Side-chain replacements in a nanobody against MORN repeat-containing protein 2

The target was MORN repeat-containing protein 2 isoform X4, from Eumetazoa, possibly a single domain of it: MLPAMAGHDVFKVSFVFPNKDKYDGECTRTPDGVLERNGNGVHTTPNGITYKGNWKNDKMNGLGRLEHPSGAVYEGEFKDNMFHGTGTYTFPNGAKYIGNFNENKRPGTQTFLH

The starting nanobody, numbered sequentially along its chain, was: QVQLVESGGGLVQAGGSLRLSCAASGRTFSIYLVGWFRQAPGKERDIVAAIDWRGGNTYYADSVKGRFTISRDNAKNTVYLQMNSLKPEDTAVYYCNAPYSGGSALGFEDSWGQGTQVTVSS

Predicted complex (target, then binder):
Amino acid sequence: MLPAMAGHDVFKVSFVFPNKDKYDGECTRTPDGVLERNGNGVHTTPNGITYKGNWKNDKMNGLGRLEHPSGAVYEGEFKDNMFHGTGTYTFPNGAKYIGNFNENKRPGTQTFLH
Amino acid sequence: QVQLVESGGGLVQAGGSLRLSCAASGRTFSIYLVGWFRQAPGKERDIVAAIDWRGGNTYYADSVKGRFTISRDNAKNTVYLQMNSLKPEDTAVYYCNAPYSGGSALGFEDSWGQGTQVTVSS
Repeated sequence: MLPAMAGHDVFKVSFVFPNKDKYDGECTRTPDGVLERNGNGVHTTPNGITYKGNWKNDKMNGLGRLEHPSGAVYEGEFKDNMFHGTGTYTFPNGAKYIGNFNENKRPGTQTFLH
Repeated sequence: QVQLVESGGGLVQAGGSLRLSCAASGRTFSIYLVGWFRQAPGKERDIVAAIDWRGGNTYYADSVKGRFTISRDNAKNTVYLQMNSLKPEDTAVYYCNAPYSGGSALGFEDSWGQGTQVTVSS
């Protein structure tokens, strides 16, 4: 285990940001005492956008599900707050796209589902 | 950031044709999927057609299959919607959108343009 800057204990919080976003999930505390979202958690905006999934150093990172009140959904991989790798995007009418959402040089198989 | 601008709408008689354009600018390397949507008065915004940017696979709503064709020109960063055999029911504001068009996934529905009006008279 690295010194106190890595491997900190994870604890659960419920927090309301100044902009009225909410977070309910796992956090760690930096040596400077700053809380960072780390682990699993749910982040909700006032207009109803919801992310459920993994967080790393205050960023959506790892597997997650992002829902928009329009009915649009992305489920899959995230890296540093961005869609990344393989994921499924559901349009508001329920049609689905499975594909690769990163700028790698070798795109994988992509398809639409009904 | 990616900006998408719709054009090509207008007034057309039933049975006629229009071609809509969706021009992308900015960080276009992050575009993977582009959809055409429409919203008639008092209705929700519905998907009409979609194309994946790299593979060229397409999707069409049942109401437009056989009449509309989506295509892309990667050199111009532009997606087209060719609309043939237009019906009064196709009257709507048409929008193009990419599910991920900003610097954060939390904004994936935030890049809607003003749209382009299509009016089909009987």

All structures and binding effects here are predictions from modelled interfaces, not measurements.

Trial 1 made the replacement G55P in CDR2, and as I read the prediction, it was a non-event for binding. The binder's Gly55 had only grazed the target's Gln110, and proline made no lasting contact. Elsewhere, the binder's Asn57 and Tyr59 lost hydrogen bonds to the target's Gln110 backbone and Asn93 respectively, while its Trp53 settled against the target's Lys105. The starting design remained the incumbent, the best design so far.

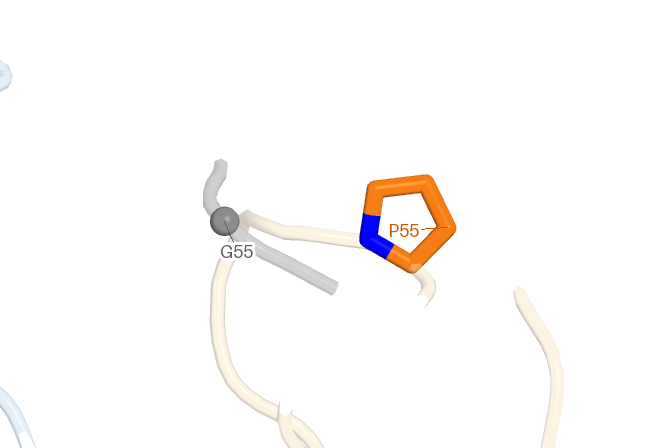
G55P, with the old binder laid onto the new pose and no target residue near enough to draw; close-ups show the old side chain gray, the new one orange and target residues blue. Each close-up shows one of several predicted models, with close polar atoms joined by dashes; only those that persist from model to model count as bonds in the text.

Trial 2 tried R54Y, also in CDR2, and the target was predicted to be held about equally tightly. The arginine had brushed the target's Asn102, Asn104 and Gln110, whereas tyrosine rested on its Pro107. The binder's Tyr32 lost a hydrogen bond to the target's Phe101 backbone, perhaps offsetting that packing. The incumbent stayed.

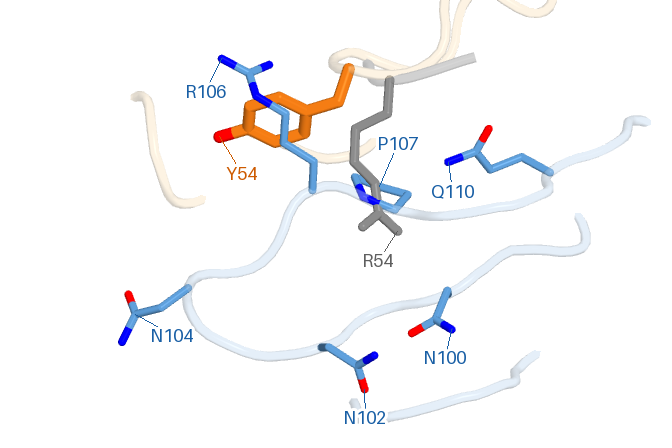
R54Y with target residues including Asn102, Asn104, Pro107 and Gln110.

Trial 3 introduced L33G in CDR1. Benchmarked against the incumbent, the variant ranked far lower for predicted binding. The leucine had sat against the target's Tyr89, Phe91, Tyr97 and Phe112, and with glycine the complex could not be modelled reliably. Removing the side chain probably left this aromatic patch without its hydrophobic partner, and Leu33 was kept.

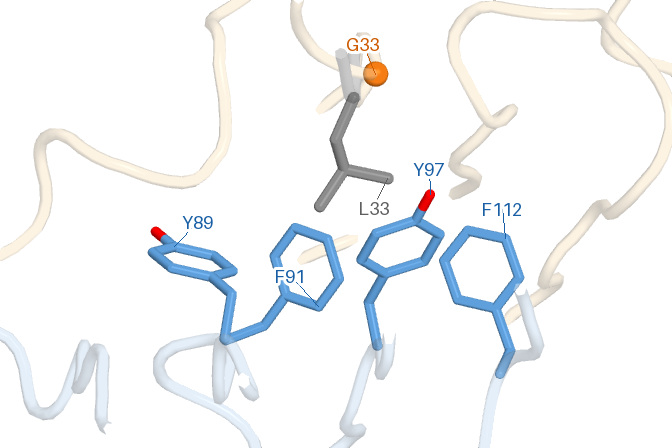
L33G, laid onto the incumbent's pose, with target Tyr89, Phe91, Tyr97 and Phe112.

Trial 4 tested P99G in CDR3, and the predicted outcome for engagement of the target was a loss. The proline had leaned on the target's Tyr89, while the variant had no dependable placement. Proline supplies both a nonpolar ring and a constrained backbone, and either may have been missed. The binder retained Pro99.

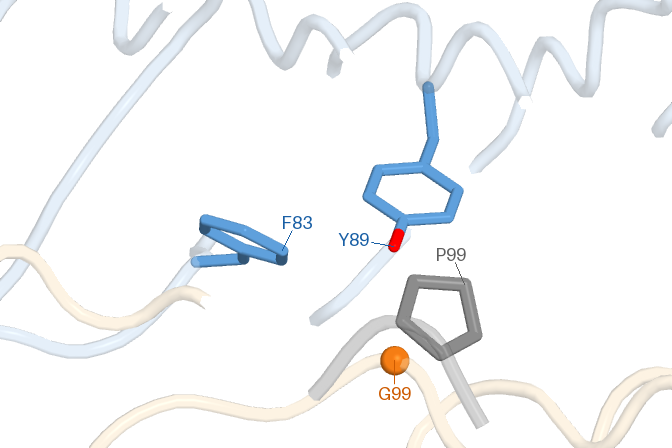
P99G with target Phe83 and Tyr89.

Trial 5 made I51F in CDR2, which I read as a large predicted loss for binding. The isoleucine had scarcely reached the target's Phe112, so contacts did not explain the result, and the variant's position was uncertain. This residue usually points into a nanobody's core, where a bulkier ring could have disturbed the loop. The incumbent stood.

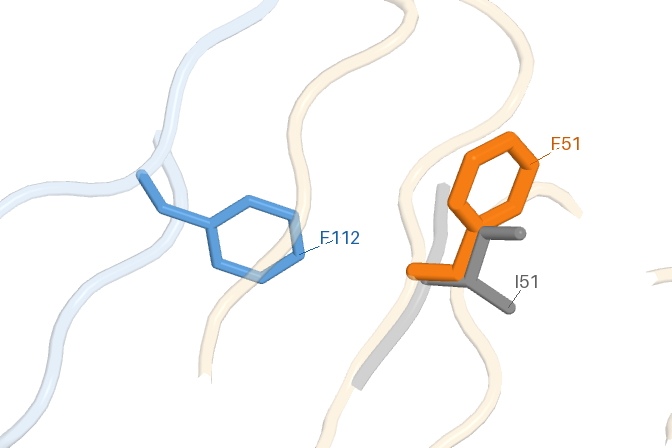
I51F, laid onto the incumbent's pose, with target Phe112.

Trial 6 tried S30Q in CDR1; were it adopted, the expected grip on the target would be about the same. Serine had no consistent partner, and the longer glutamine hydrogen-bonded to the target's Glu103. However, the binder's Tyr59 lost its bond to the target's Asn93, and exposed hydrogen bonds often earn little because water competes for them. Ser30 stayed.

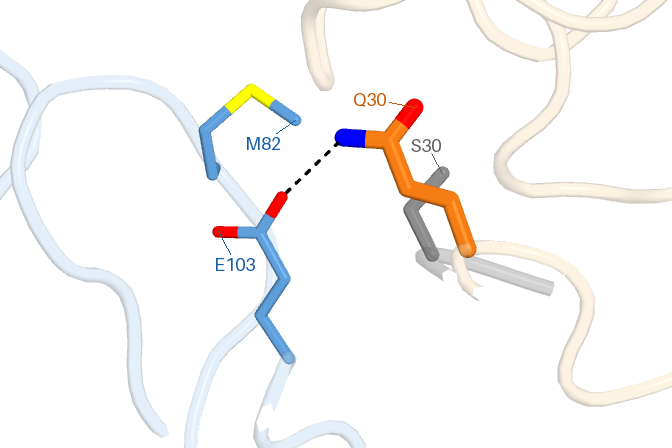
S30Q with target Met82 and Glu103.

Trial 7 introduced N57V in CDR2, and this variant ranked below the incumbent for predicted binding. The asparagine had hydrogen-bonded to the backbone of the target's Gln110 and lain against its Phe112. Valine gave no trustworthy model. Its side chain cannot form that bond, although trial 1 had lost the bond without penalty, so its branched shape may also have mattered. The replacement was dropped.

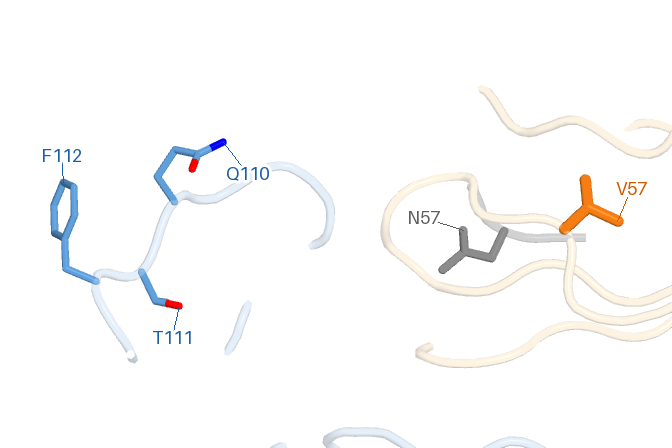
N57V with target Gln110, Thr111 and Phe112.

Trial 8 combined Y32L and L33M in CDR1 with T58S in CDR2, and the computed outcome was a large loss of engagement. The binder's Tyr32 had packed against the target's Phe101 and Asn102 and bonded to their backbone, its Leu33 had covered the aromatic patch, and its Thr58 had merely skimmed the target's Phe112. No convincing arrangement emerged. The CDR1 replacements seemed likelier causes, but none was isolated and none was kept.

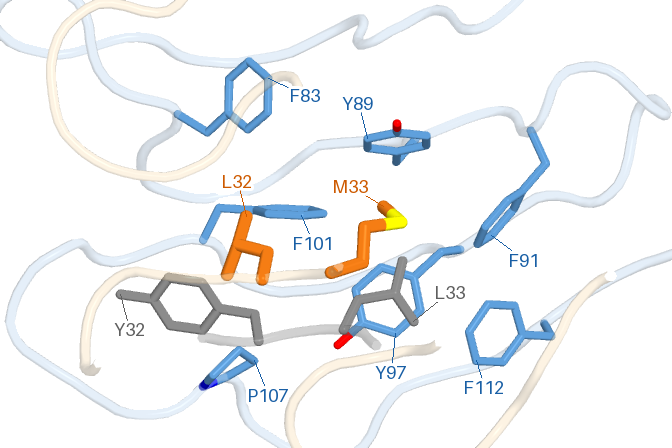
Y32L and L33M with target residues including Tyr89, Phe91, Tyr97, Phe101 and Phe112.

Trial 9 tested G103R in CDR3, and to my eye the predicted binding was essentially unchanged. Glycine had just reached the target's Met82, and arginine only glanced off its Asp80, Asn81 and Met82, forming no salt bridge. A new backbone hydrogen bond from the binder's Glu109 to the target's His68 brought no evident benefit. The incumbent remained.

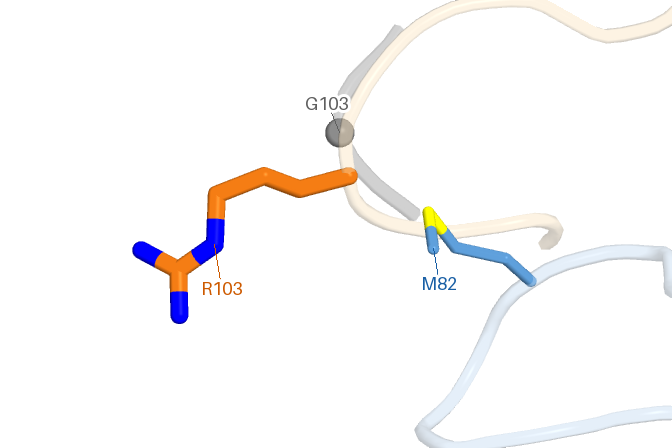
G103R with target Met82.

Trial 10 combined Y32N in CDR1 with F108Y and E109M in CDR3, and the target was predicted to be held more tightly. The binder's Asn32 still touched the target's Phe101, but bonded to the backbone of target Asn100 instead of Phe101 and Asn102. Tyr108 of the binder kept the target's Phe83 and Tyr89 while releasing its Leu66, His68 and Ala72. Met109 covered those residues and the target's Val73, where glutamate had packed only against His68.

A flexible nonpolar chain plausibly suited that largely hydrophobic surface, but no replacement could be credited alone. The binder's Arg27 also gained a salt bridge to the target's Glu103, and its Asp46 and Asp110 gained hydrogen bonds, while its Pro99 and Tyr100 lost some packing. All three replacements entered the new incumbent.

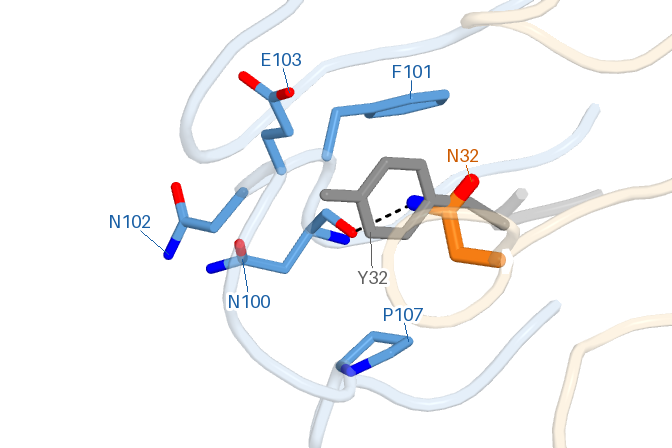
Y32N with target residues including Asn100, Phe101 and Asn102.

Trial 11 brought together F29K in CDR1, A50W in CDR2 and M109Q in CDR3. Against the incumbent, it ranked far lower for predicted binding, and its docking was unresolved. The binder's Phe29 had lightly touched the target's Glu103 and Asn104, and its Ala50 the target's Phe91. Tryptophan may have been too large there, or glutamine too polar for the surface that Met109 had covered. These causes could not be separated, and the set was discarded.

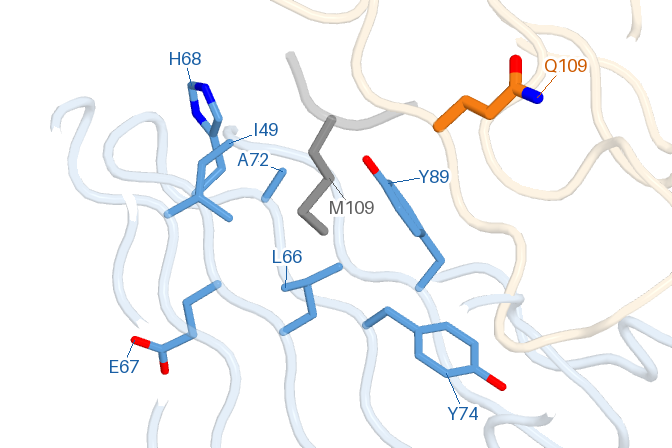
M109Q, laid onto the incumbent's pose, with target residues including Leu66, His68 and Ala72.

Trial 12 made Y100N in CDR3, and the predicted outcome for engagement was an improvement. Tyrosine had packed against the target's Met82 and bonded to the backbone of its Phe83 and Phe101. Asparagine gave up the Phe101 bond, kept the other interactions and added packing against Phe83. A compact polar side chain apparently fitted this spot better, and the variant became the incumbent.

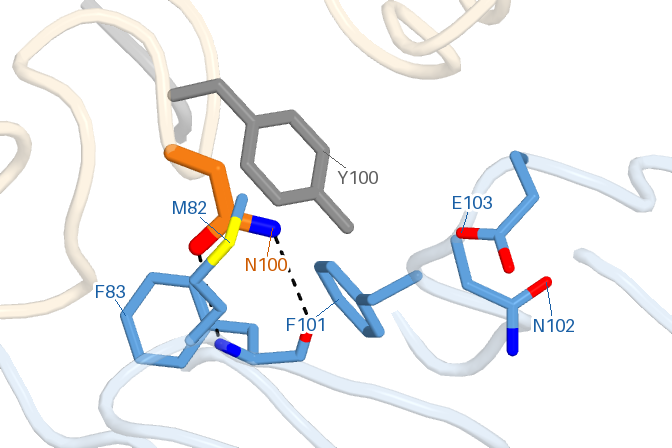
Y100N with target residues including Met82, Phe83 and Phe101.

Trial 13 combined S104Y, A105V and D110T in CDR3, which I took to be a large predicted loss. Tyrosine touched the target's Asn81 as serine had. Valine kept alanine's contacts, including a backbone bond with Asn81, and also reached the target's Met60 and Leu66. Threonine stayed on the target's Ile49 but lacked aspartate's bond to its Asn47. The binder's Tyr108 and Met109 came away from the target's Phe83 and Val73 respectively, suggesting a displaced loop, though no single cause was established. The incumbent held.

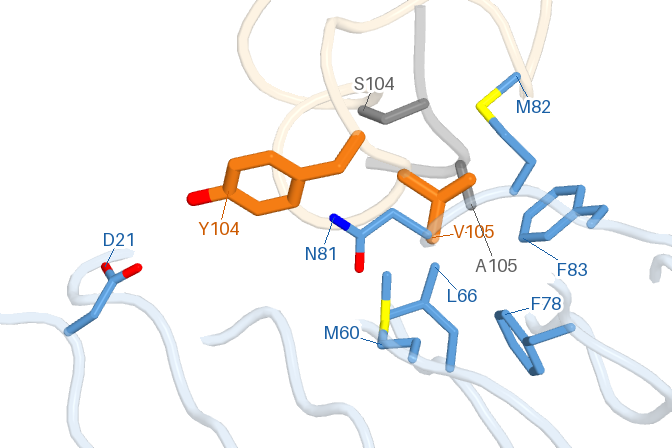
A105V and S104Y with target residues including Met60, Leu66, Phe78, Asn81 and Phe83.

Trial 14 tried F29D in CDR1, and the target was expected to be held about as tightly as before. Phenylalanine had rested against the target's Glu103, while aspartate found no regular partner. That contact evidently contributed little, and the incumbent was unchanged.

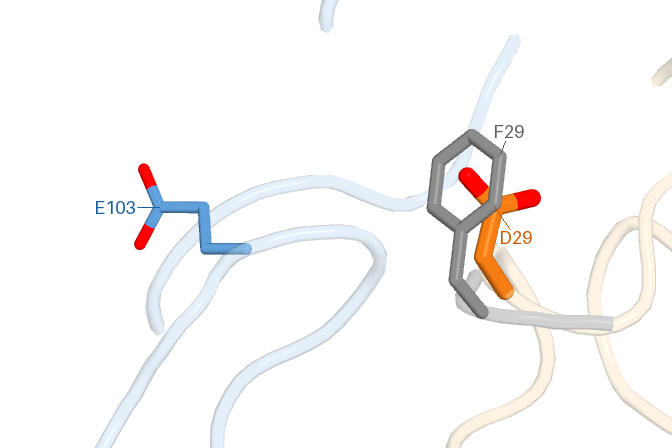
F29D with target Glu103.

Trial 15 introduced P99N in CDR3, which ranked far below the incumbent for predicted binding. Proline by then lay against the target's Phe83 and Phe101, whereas asparagine packed against its Tyr89 instead. The binder's Asp46 and Tyr59 both lost their bonds to the target's Asn93, despite added packing from the binder's Leu33 and Leu106. Together with P99G, this suggested that a rigid, nonpolar ring helped seat the binder. Pro99 stayed.

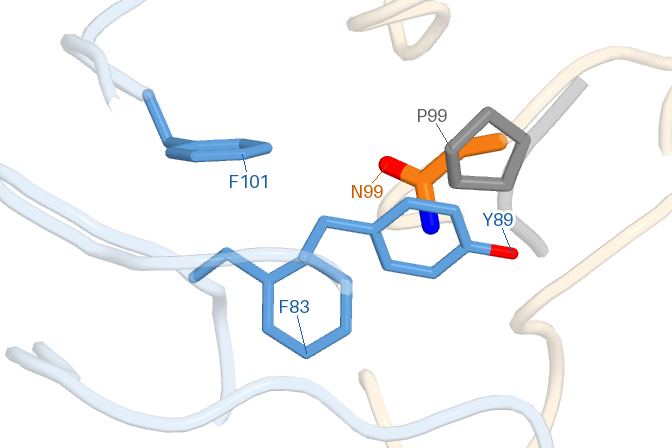
P99N, with the old binder laid onto the new pose, beside target Phe83, Tyr89 and Phe101.

Trial 16 tested N32K in CDR1, and the modelled outcome for engagement was a loss. Lysine kept asparagine's packing against the target's Phe101, reached its Glu103, and bonded to the backbone of its Asn102, Glu103 and Lys105. Meanwhile, the binder's Asp52 left the target's Tyr97. The added bonds may not have repaid the cost of stripping water from a charged group, and Asn32 was retained.

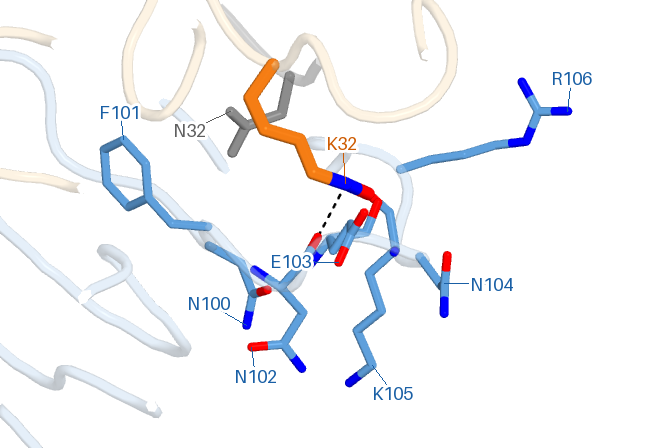
N32K with target residues including Phe101, Asn102, Glu103 and Lys105.

Trial 17 made Y108F, restoring the original CDR3 residue, and I read this as a predicted gain. Tyrosine had packed against the target's Phe83 and Tyr89; phenylalanine added its Leu66, His68, Ala72 and Val73. The binder's Met109 ceded some of that surface, while its Leu33 and Pro99 gained the target's Tyr89 and its Leu106 gained the target's His43. Without the hydroxyl, the ring probably nestled better among nonpolar neighbours, implying that trial 10 had advanced despite F108Y. This became the incumbent.

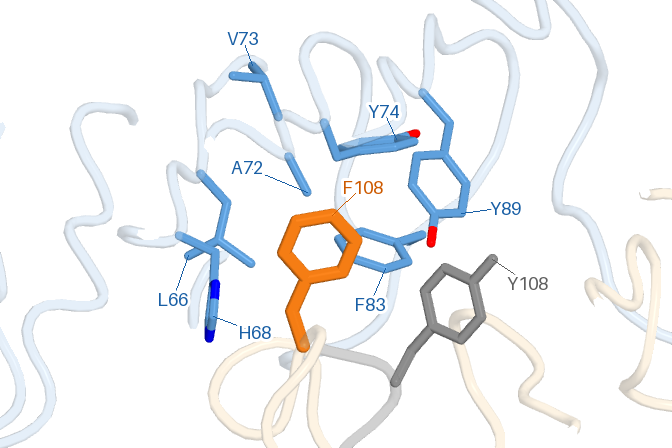
Y108F with target residues including Leu66, His68, Ala72, Val73, Phe83 and Tyr89.

Trial 18 tried N100W in CDR3; were it adopted, the target would be held far more weakly, according to the prediction. Tryptophan still touched the target's Met82 and Phe83, but reached its Phe101 and traded the Phe83 backbone bond for one there. The binder's Pro99 lost both phenylalanines, and its Phe108 lost the target's Val73. As with tyrosine, a large ring seemed less suitable than asparagine, here perhaps by crowding out Pro99. The incumbent stood.

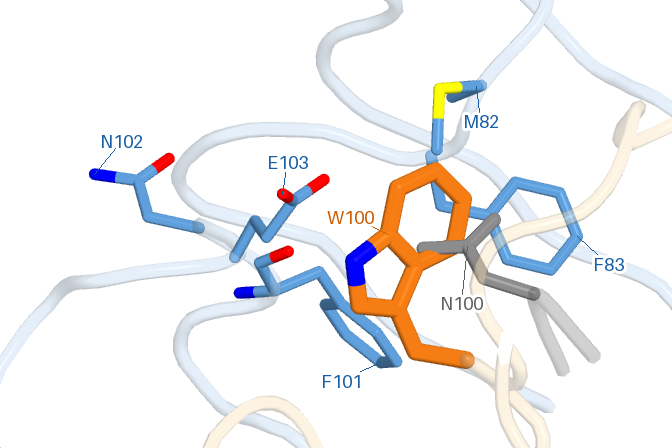
N100W with target residues including Met82, Phe83 and Phe101.

The best design overall came from trial 17 and carried Y32N, Y100N and E109M. Its interface was modelled with confidence, and its predicted binding was far better than the start's: QVQLVESGGGLVQAGGSLRLSCAASGRTFSINLVGWFRQAPGKERDIVAAIDWRGGNTYYADSVKGRFTISRDNAKNTVYLQMNSLKPEDTAVYYCNAPNSGGSALGFMDSWGQGTQVTVSS

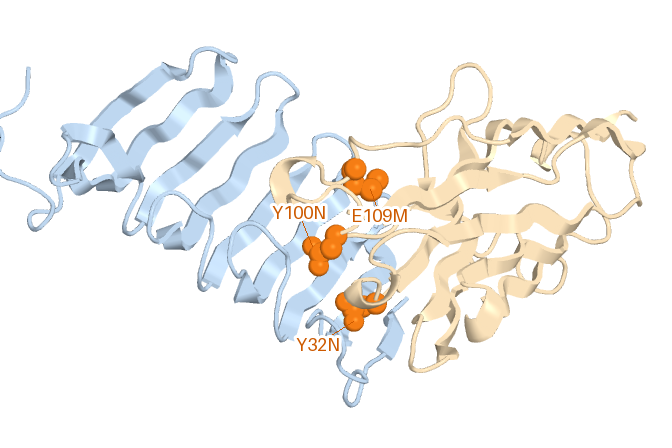
The whole final complex, with the target pale blue, the binder pale orange and side chains differing from the start as orange spheres.

The predictions favored well-fitted nonpolar side chains on the target's aromatic surface. The binder's Leu33 covered the target's Tyr89, Tyr97 and Phe112, its Pro99 met Phe83, Tyr89 and Phe101, and its Phe108 spanned the surface from Leu66 to Tyr89. The binder's Met109 lay beside the target's His68, Ala72 and Pro92, although its benefit was never isolated. Among polar residues, they favored asparagine at binder positions 57 and 100, bonding to the target's Gln110 and Phe83 backbone respectively, and asparagine over lysine at 32.

They disfavored glycine at binder positions 33 and 99, asparagine at 99, valine at 57, a hydroxyl on the ring at 108, and large aromatics at 51 and 100. Single replacements at 29, 30, 54, 55 and 103 made little predicted difference. Extra contacts alone were a poor guide: the predictions favored side chains that fitted while leaving their neighbours in place.